# Side-chain swaps in a nanobody against an EF-Tu/IF-2/RF-3 family GTPase

The target was a gammaproteobacterial GTPase of this family, or possibly one domain of it: PERVIDKPFLLPIEDVFSISGRGTVVTGRVERGIIKVGEEVEIVGIKETQKSTCTGVEMFRKLLDEGRAGENVGVLLRGIKREEIERGQVLAKPGTIKPHTKFESEVYI

The starting binder was a nanobody: QVQLQESGGGLVQPGGSLRLSCAASGSTFILLYMGWYRQVPGKERELVATINVNGRIKFADSARGRFTISRGNAKNTVYLQMNNLKPEDTAVYYCWSLESLFAKHDTWGQGTQVTVSS

Predicted structure:
């Protein structure tokens, strides 16, 4: 049995805003897995799946190298515009969520 | 609300140097990102350089090698040293900051004119 943190990264998107010239920020609670600065992610749901790269992670006013399951984080994404992302999509490890797959919440803590 | 005040712009000959300064007020936190953008009339505002709270820097290709960026975290200040200036560097330079990735928006200064003219 895998621990929640050992499962593929998944973050349901709660809020989105743009940063001119640096990309787009999404916020949410990491549901499972880990996101690390430098990793590629997919934005899945509602629209066609898109790829982006995580260039920053914040928790509690600190920039960290990663965000882990159970944490409320801000994630800075490179090369994607605000209007290409919406609340209700998820960030996920590439290749682990298909557009027609329902999200499943996992209880942890 | 975060407020940004630039200084240091002006007129300079090609090959010259300028140092831009920016101070932030209105926050009790160290701003996670600070930086500089510029805008030539009729064009979109473009990145010049940013520096995060941990000192990690991003440069536009046009600035790399000629410009340096630094910050003072305790006072939320950011500086842009511009060397070997060229006429194409002529623009309004804007201080920029993002307090946190949970902020709903970034913040801009009013801008300072840099003119490089022979």
């Amino acid at each position: 049995p895998e621990r929640v943190i050992d499962k593929p990264f998944l973050l349901p998107i709660e809020d989105v805003f743009s940063i001119s010239g640096r990309g787009t920020v999404v916020t949410g609670r990491v549901e499972r897995g880990i996101i690390k600065v430098g990793e590629e992610v997919e934005i899945v749901g509602i629209k066609e799946t898109q790829k982006s790269t995580c260039t920053g992670v914040e928790m509690f006013r600190k920039l960290l190298d990663e965000g882990r399951a159970g944490e409320n984080v801000g994630v800075l994404l490179r090369g994607i515009k605000r209007e290409e992302i919406e609340r209700g999509q998820v960030l996920a490890k590439p290749g682990t969520i298909k557009p027609h797959t329902k999200f499943e919440s996992e209880v942890y803590i | 609300q975060v407020q940004l005040q630039e200084s240091g712009g002006g007129l300079v000959q090609p090959g010259g140097s300028l140092r831009l300064s920016c101070a932030a007020s209105g926050s009790t936190f160290i701003l996670l990102y600070m930086g500089w953008y510029r805008q030539v009339p009729g064009k979109e505002r473009e990145l010049v350089a940013t520096i995060n709270v941990n000192g990690r820097i991003k440069f536009a290709d046009s600035a790399r090698g000629r410009f340096t960026i630094s910050r003072g975290n305790a006072k939320n200040t950011v500086y842009l040293q511009m060397n070997n200036l060229k006429p194409e560097d002529t623009a309004v330079y804007y201080c920029w900051s993002l307090e946190s990735l949970f902020a709903k928006h970034d913040t801009w200064g009013q801008g300072t004119q840099v003119t490089v003219s022979s």

The site lay across target strands and loops, with Val25, Gly74, Leu76 and Leu63 offering nonpolar surface and Arg22, Glu58, Arg61, Asp65 and Arg78 supplying charges. The nanobody set Leu101 and Phe102, in its third binding loop (CDR3), against the strands.

Numbering is sequential along each chain and follows no antibody scheme. All structures and binding effects here were computed, and would need to be confirmed by experiment. Each candidate was compared with the reference, the best design up to that point.

## Lysine 58 to glutamate, leucine 101 to phenylalanine

This candidate scored above the starting design. In CDR2, Lys58 had placed a positive charge near target Arg22, whereas glutamate formed a salt bridge with it. Phe101 kept the backbone hydrogen bond to target Glu58 and extended its packing to target Leu63 and Leu76. Either swap could have accounted for the gain, and both were carried forward.

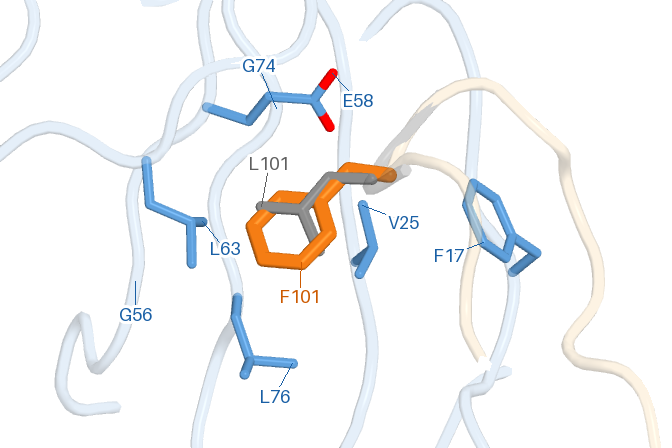
Leucine 101 (gray) to phenylalanine (orange), with target residues including Val25, Glu58 and Leu76 in blue. Dashes in these pictures mark polar contacts in a single prediction; the text counts only contacts that most of the models share.

## Valine 53 to serine

Predicted affinity increased with this CDR2 swap, which joined the reference. Valine had rested against target Leu63, which serine only grazed. Elsewhere, binder Leu32 reached target Lys62 and binder Lys104 reached target Asp15, so the small polar residue may have let the loops settle differently.

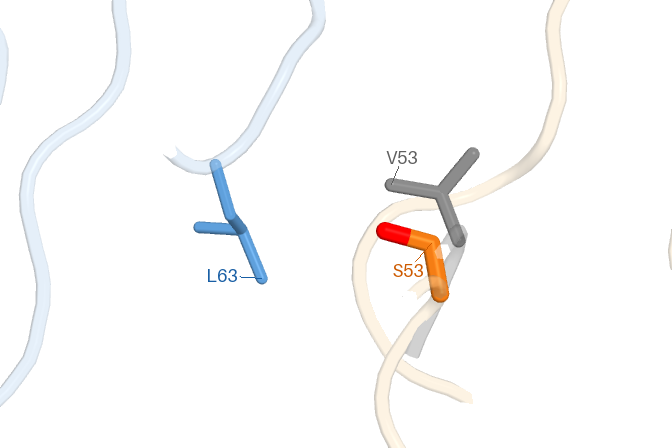
Valine 53 to serine, beside target Leu63.

## Leucine 32 to serine, tyrosine 33 to leucine, asparagine 52 to threonine

Computed binding went up, and all three swaps entered the reference. In CDR1, Ser32 replaced leucine's packing with a hydrogen bond to target Glu58, plausibly a better match for a carboxylate. Position 33 traded target Arg22 and Leu63 for Leu76, while position 52 stayed on Leu63. The combination gained even though binder Ser100 lost its hydrogen bond to target Glu58.

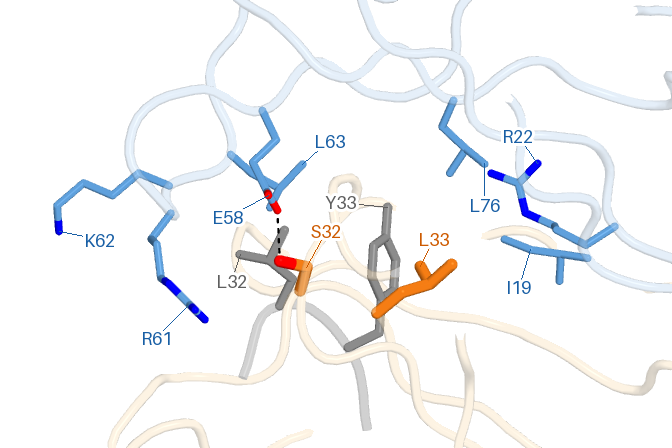
Leucine 32 to serine and tyrosine 33 to leucine, near target Arg22, Glu58, Leu63 and Leu76.

## Phenylalanine 102 to isoleucine

This CDR3 swap was predicted to be very harmful and was dropped. The ring had covered target Thr27, Val73 and Gly74. Isoleucine retained only Val73, and a new backbone hydrogen bond to target Glu58 apparently could not replace the broad, flat contact.

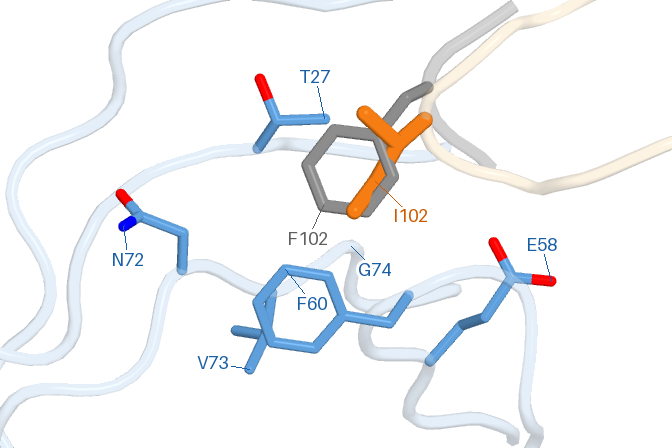
Phenylalanine 102 to isoleucine, with target Thr27, Val73 and Gly74.

## Asparagine 54 to valine, phenylalanine 101 to tyrosine, aspartate 106 to alanine

The candidate scored far below the reference, which stayed in place. The original residues had touched target Leu63, the patch around Val25, and Phe17, respectively. Burying tyrosine's hydroxyl may have been costly, but the complex was too uncertain to support an explanation.

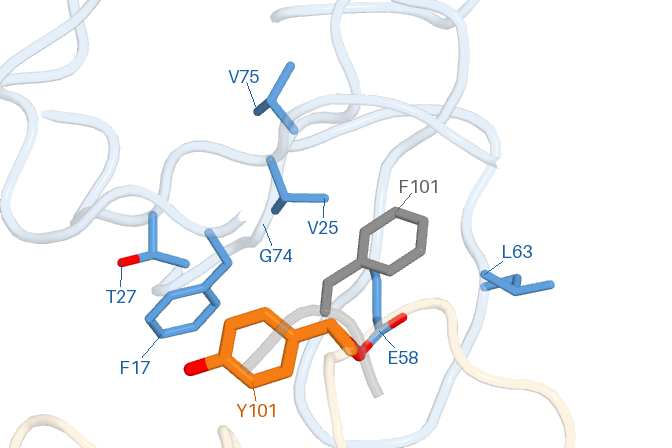
Phenylalanine 101 to tyrosine, near target Val25, Glu58 and Gly74.

## Phenylalanine 101 to leucine, phenylalanine 102 to tryptophan

With this pair, the nanobody was predicted to bind more weakly. Leu101 kept most of the ring's partners but lost target Gly56 and Val57, while Trp102 exchanged target Gly74 for Asn72. Both positions remained hydrophobic, suggesting that shape also mattered. Neither swap was kept.

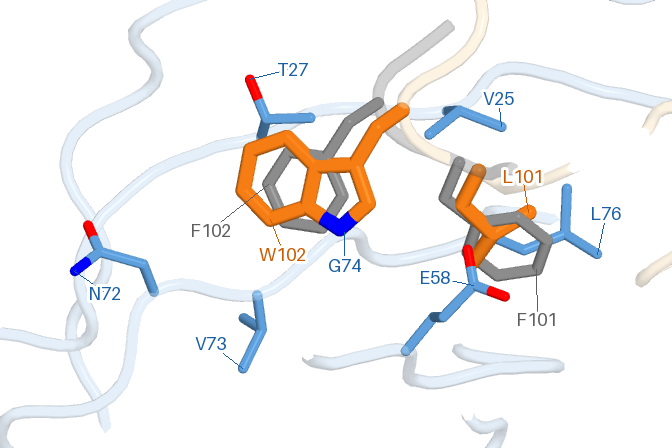
Phenylalanine 101 to leucine and phenylalanine 102 to tryptophan, with target Val25, Thr27, Asn72 and Gly74.

## Threonine 50 to alanine, arginine 56 to leucine

Predicted affinity decreased sharply, leaving the reference unchanged. Alanine still touched target Arg22 but lacked threonine's hydrogen bond to it. Leucine gave up arginine's salt bridge to target Asp65 and hardly reached target Val37. Either lost polar link in CDR2 might have driven the drop.

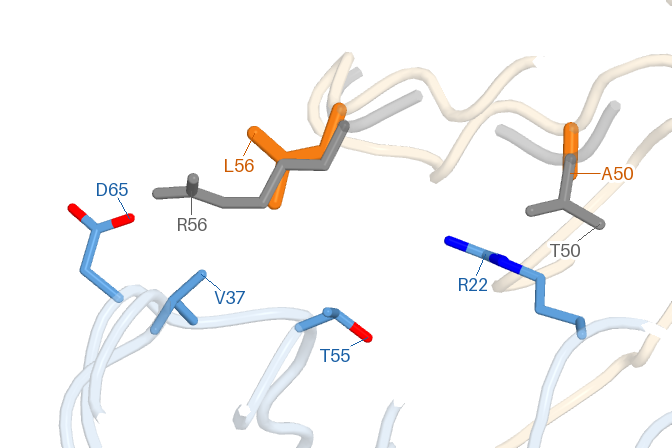
Threonine 50 to alanine and arginine 56 to leucine, with target Arg22, Val37 and Asp65.

## Glutamate 58 to tryptophan

Computed binding went down. In the reference, binder Glu58 by now lay against target Arg22 and formed its salt bridge with target Arg78. Tryptophan touched only Arg22. An acid seemed better suited to this pair of arginines, and glutamate stayed.

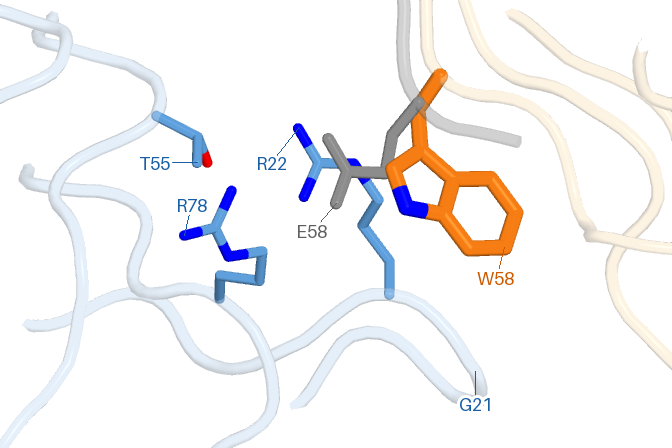
Binder glutamate 58 to tryptophan, beside target Arg22 and Arg78.

## Serine 100 to aspartate, phenylalanine 101 to tyrosine, aspartate 106 to leucine

Together these CDR3 swaps scored far below the reference and were discarded. Asp100 formed a salt bridge with target Arg61, but Tyr101 lost target Gly56 and Val57, and Leu106 left target Phe17 without finding a stable partner. The nanobody also shifted on the target, making individual effects harder still to separate.

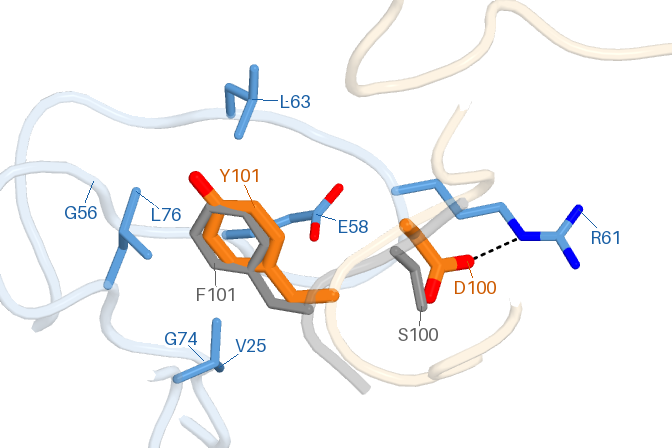
Serine 100 to aspartate and phenylalanine 101 to tyrosine, with target Val25, Glu58 and Arg61.

## Phenylalanine 29 to arginine, serine 32 to glycine

This CDR1 pair was predicted to be strongly harmful. Arg29 lay against target Arg61 as phenylalanine had, but brought two positive charges together. Glycine removed the hydrogen bond to target Glu58. Repulsion, the missing bond or both probably contributed, and the reference stood.

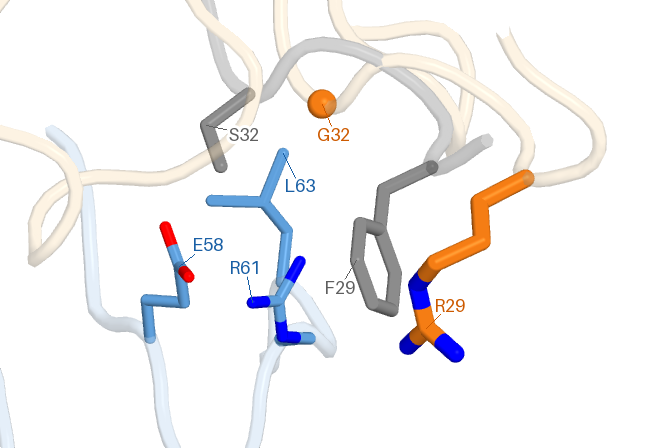
Phenylalanine 29 to arginine and serine 32 to glycine, near target Glu58, Arg61 and Leu63.

## Phenylalanine 101 to isoleucine

On its own, this swap sent computed binding far down. Isoleucine preserved the backbone hydrogen bond to target Glu58, but its packing shrank to target Glu58 and Gly74. The shorter, branched side chain apparently could not span the patch, so phenylalanine remained.

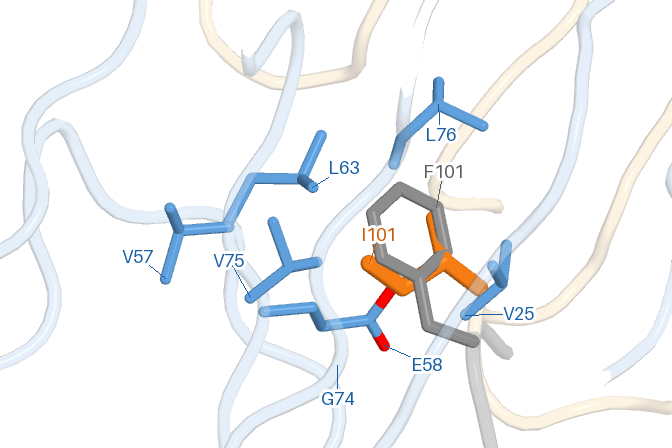
Phenylalanine 101 to isoleucine, with target Val25, Glu58, Leu63, Gly74 and Leu76.

## Serine 32 to asparagine, threonine 52 to histidine, serine 100 to threonine

The candidate was predicted to bind much more weakly and was set aside. Ser32 had hydrogen-bonded to target Glu58, Thr52 had touched target Leu63, and Ser100 had only brushed the target. Each replacement was larger, so crowding was possible, but no reliable bound arrangement emerged to show it.

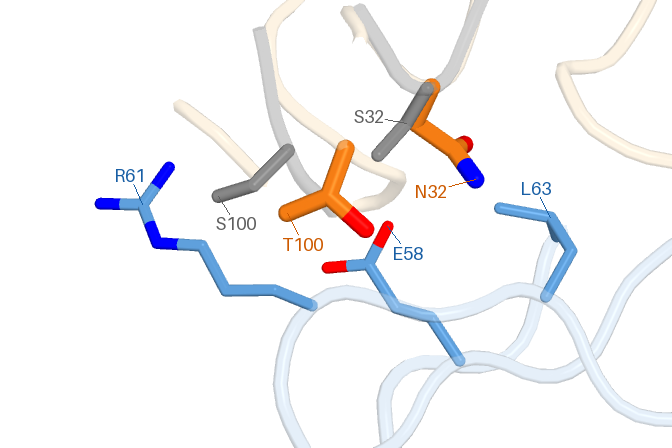
Serine 32 to asparagine and serine 100 to threonine, overlaid on the reference's pose near target Glu58, Arg61 and Leu63.

## Phenylalanine 29 to leucine, asparagine 54 to lysine, phenylalanine 102 to tryptophan

Predicted affinity decreased greatly, and none of these swaps was adopted. Leu29 still met target Arg61. Lys54 gained a salt bridge to target Asp65 while binder Arg56 lost its own, perhaps through competition. Trp102 extended to target Glu58, Met59 and Phe60, so wider contact was no guarantee of a better prediction.

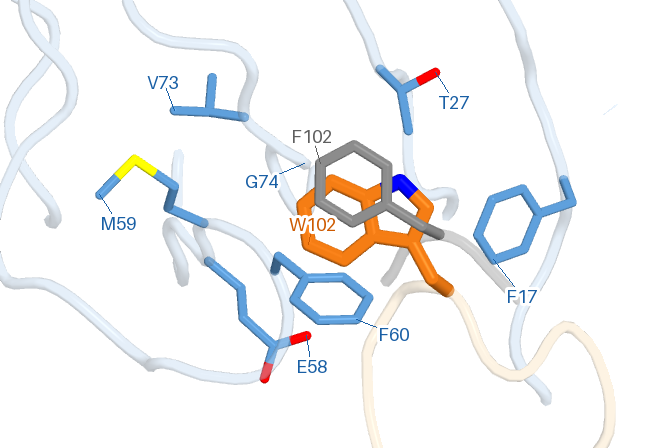
Phenylalanine 102 to tryptophan, with target Thr27, Met59, Phe60 and Val73.

## Serine 100 to alanine

This candidate scored far below the reference, and serine was retained. Ser100 had made only glancing contact with target Glu58 and Arg61, yet without its hydroxyl the nanobody could not be placed with confidence. The contacts did not explain this; serine may have supported the shape of CDR3.

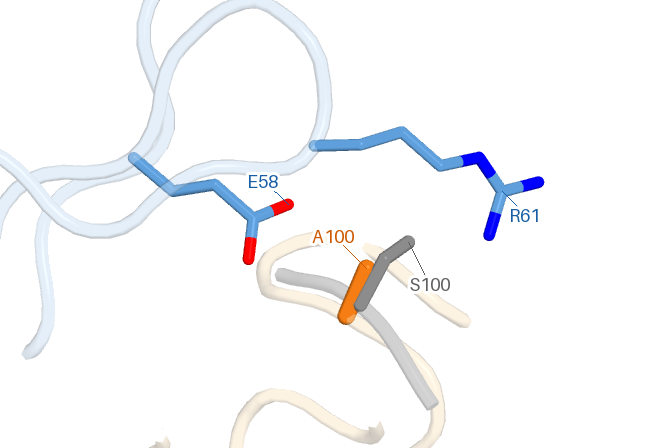
Serine 100 to alanine, overlaid on the reference's pose beside target Glu58 and Arg61.

## Serine 32 to aspartate, phenylalanine 102 to aspartate

Computed binding went down steeply, and the pair was rejected. No dependable complex was modelled. Judging from the reference, Asp32 would have faced the like charge of target Glu58, and Asp102 would have put a charge where a ring had covered target Val73 and Gly74.

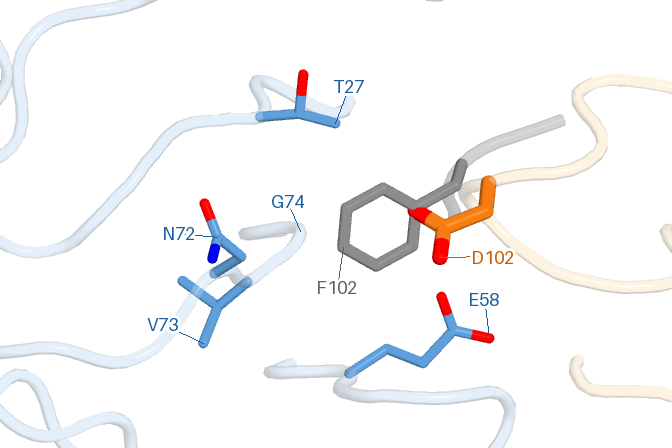
Phenylalanine 102 to aspartate, near target Thr27, Val73 and Gly74.

## Serine 100 to aspartate

Tested alone, this swap was predicted to be very harmful and was not kept. Aspartate gained a salt bridge to target Arg61 but also approached target Glu58. Repulsion may have contributed, although neutral alanine had also fared badly, pointing to a need for serine itself.

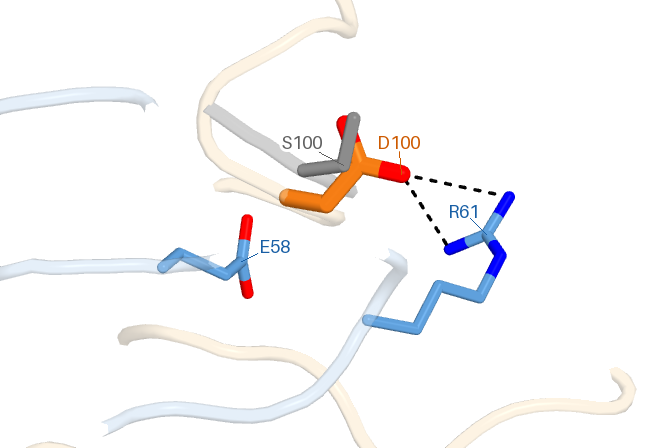
Serine 100 to aspartate, with target Glu58 and Arg61.

## The final design and the target's preferences

The best design was the third candidate, which scored far above the start and had a confidently predicted interface. It carried leucine 32 to serine, tyrosine 33 to leucine, asparagine 52 to threonine, valine 53 to serine, lysine 58 to glutamate and leucine 101 to phenylalanine.

Its sequence was: QVQLQESGGGLVQPGGSLRLSCAASGSTFILSLMGWYRQVPGKERELVATITSNGRIEFADSARGRFTISRGNAKNTVYLQMNNLKPEDTAVYYCWSLESFFAKHDTWGQGTQVTVSS

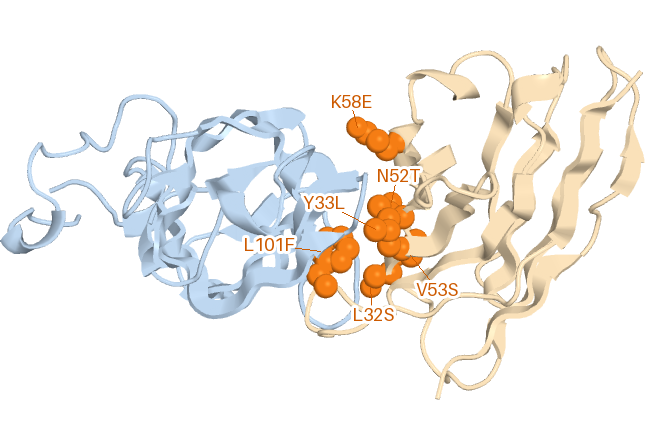
The final complex, with the target pale blue, the binder pale orange and the changed side chains as orange spheres.

The predictions favored phenylalanines at binder positions 101 and 102, covering the target strands around Val25, Val73 and Gly74, with serine beside them at 100. Around this core they favored complementary polar groups: an acid at 58 facing target Arg22 and Arg78, arginine at 56 for target Asp65, and hydroxyls at 32 and 50 for target Glu58 and Arg22. Support for positions 32, 50 and 56 came only from combined swaps, whereas serine at 53 was predicted to help on its own.

The predictions disfavored isoleucine in place of either core ring, and alanine or aspartate at 100. Candidates containing tyrosine at 101, tryptophan at 102 or a positive charge beside target Arg61 also scored below the reference, though always in company with other swaps.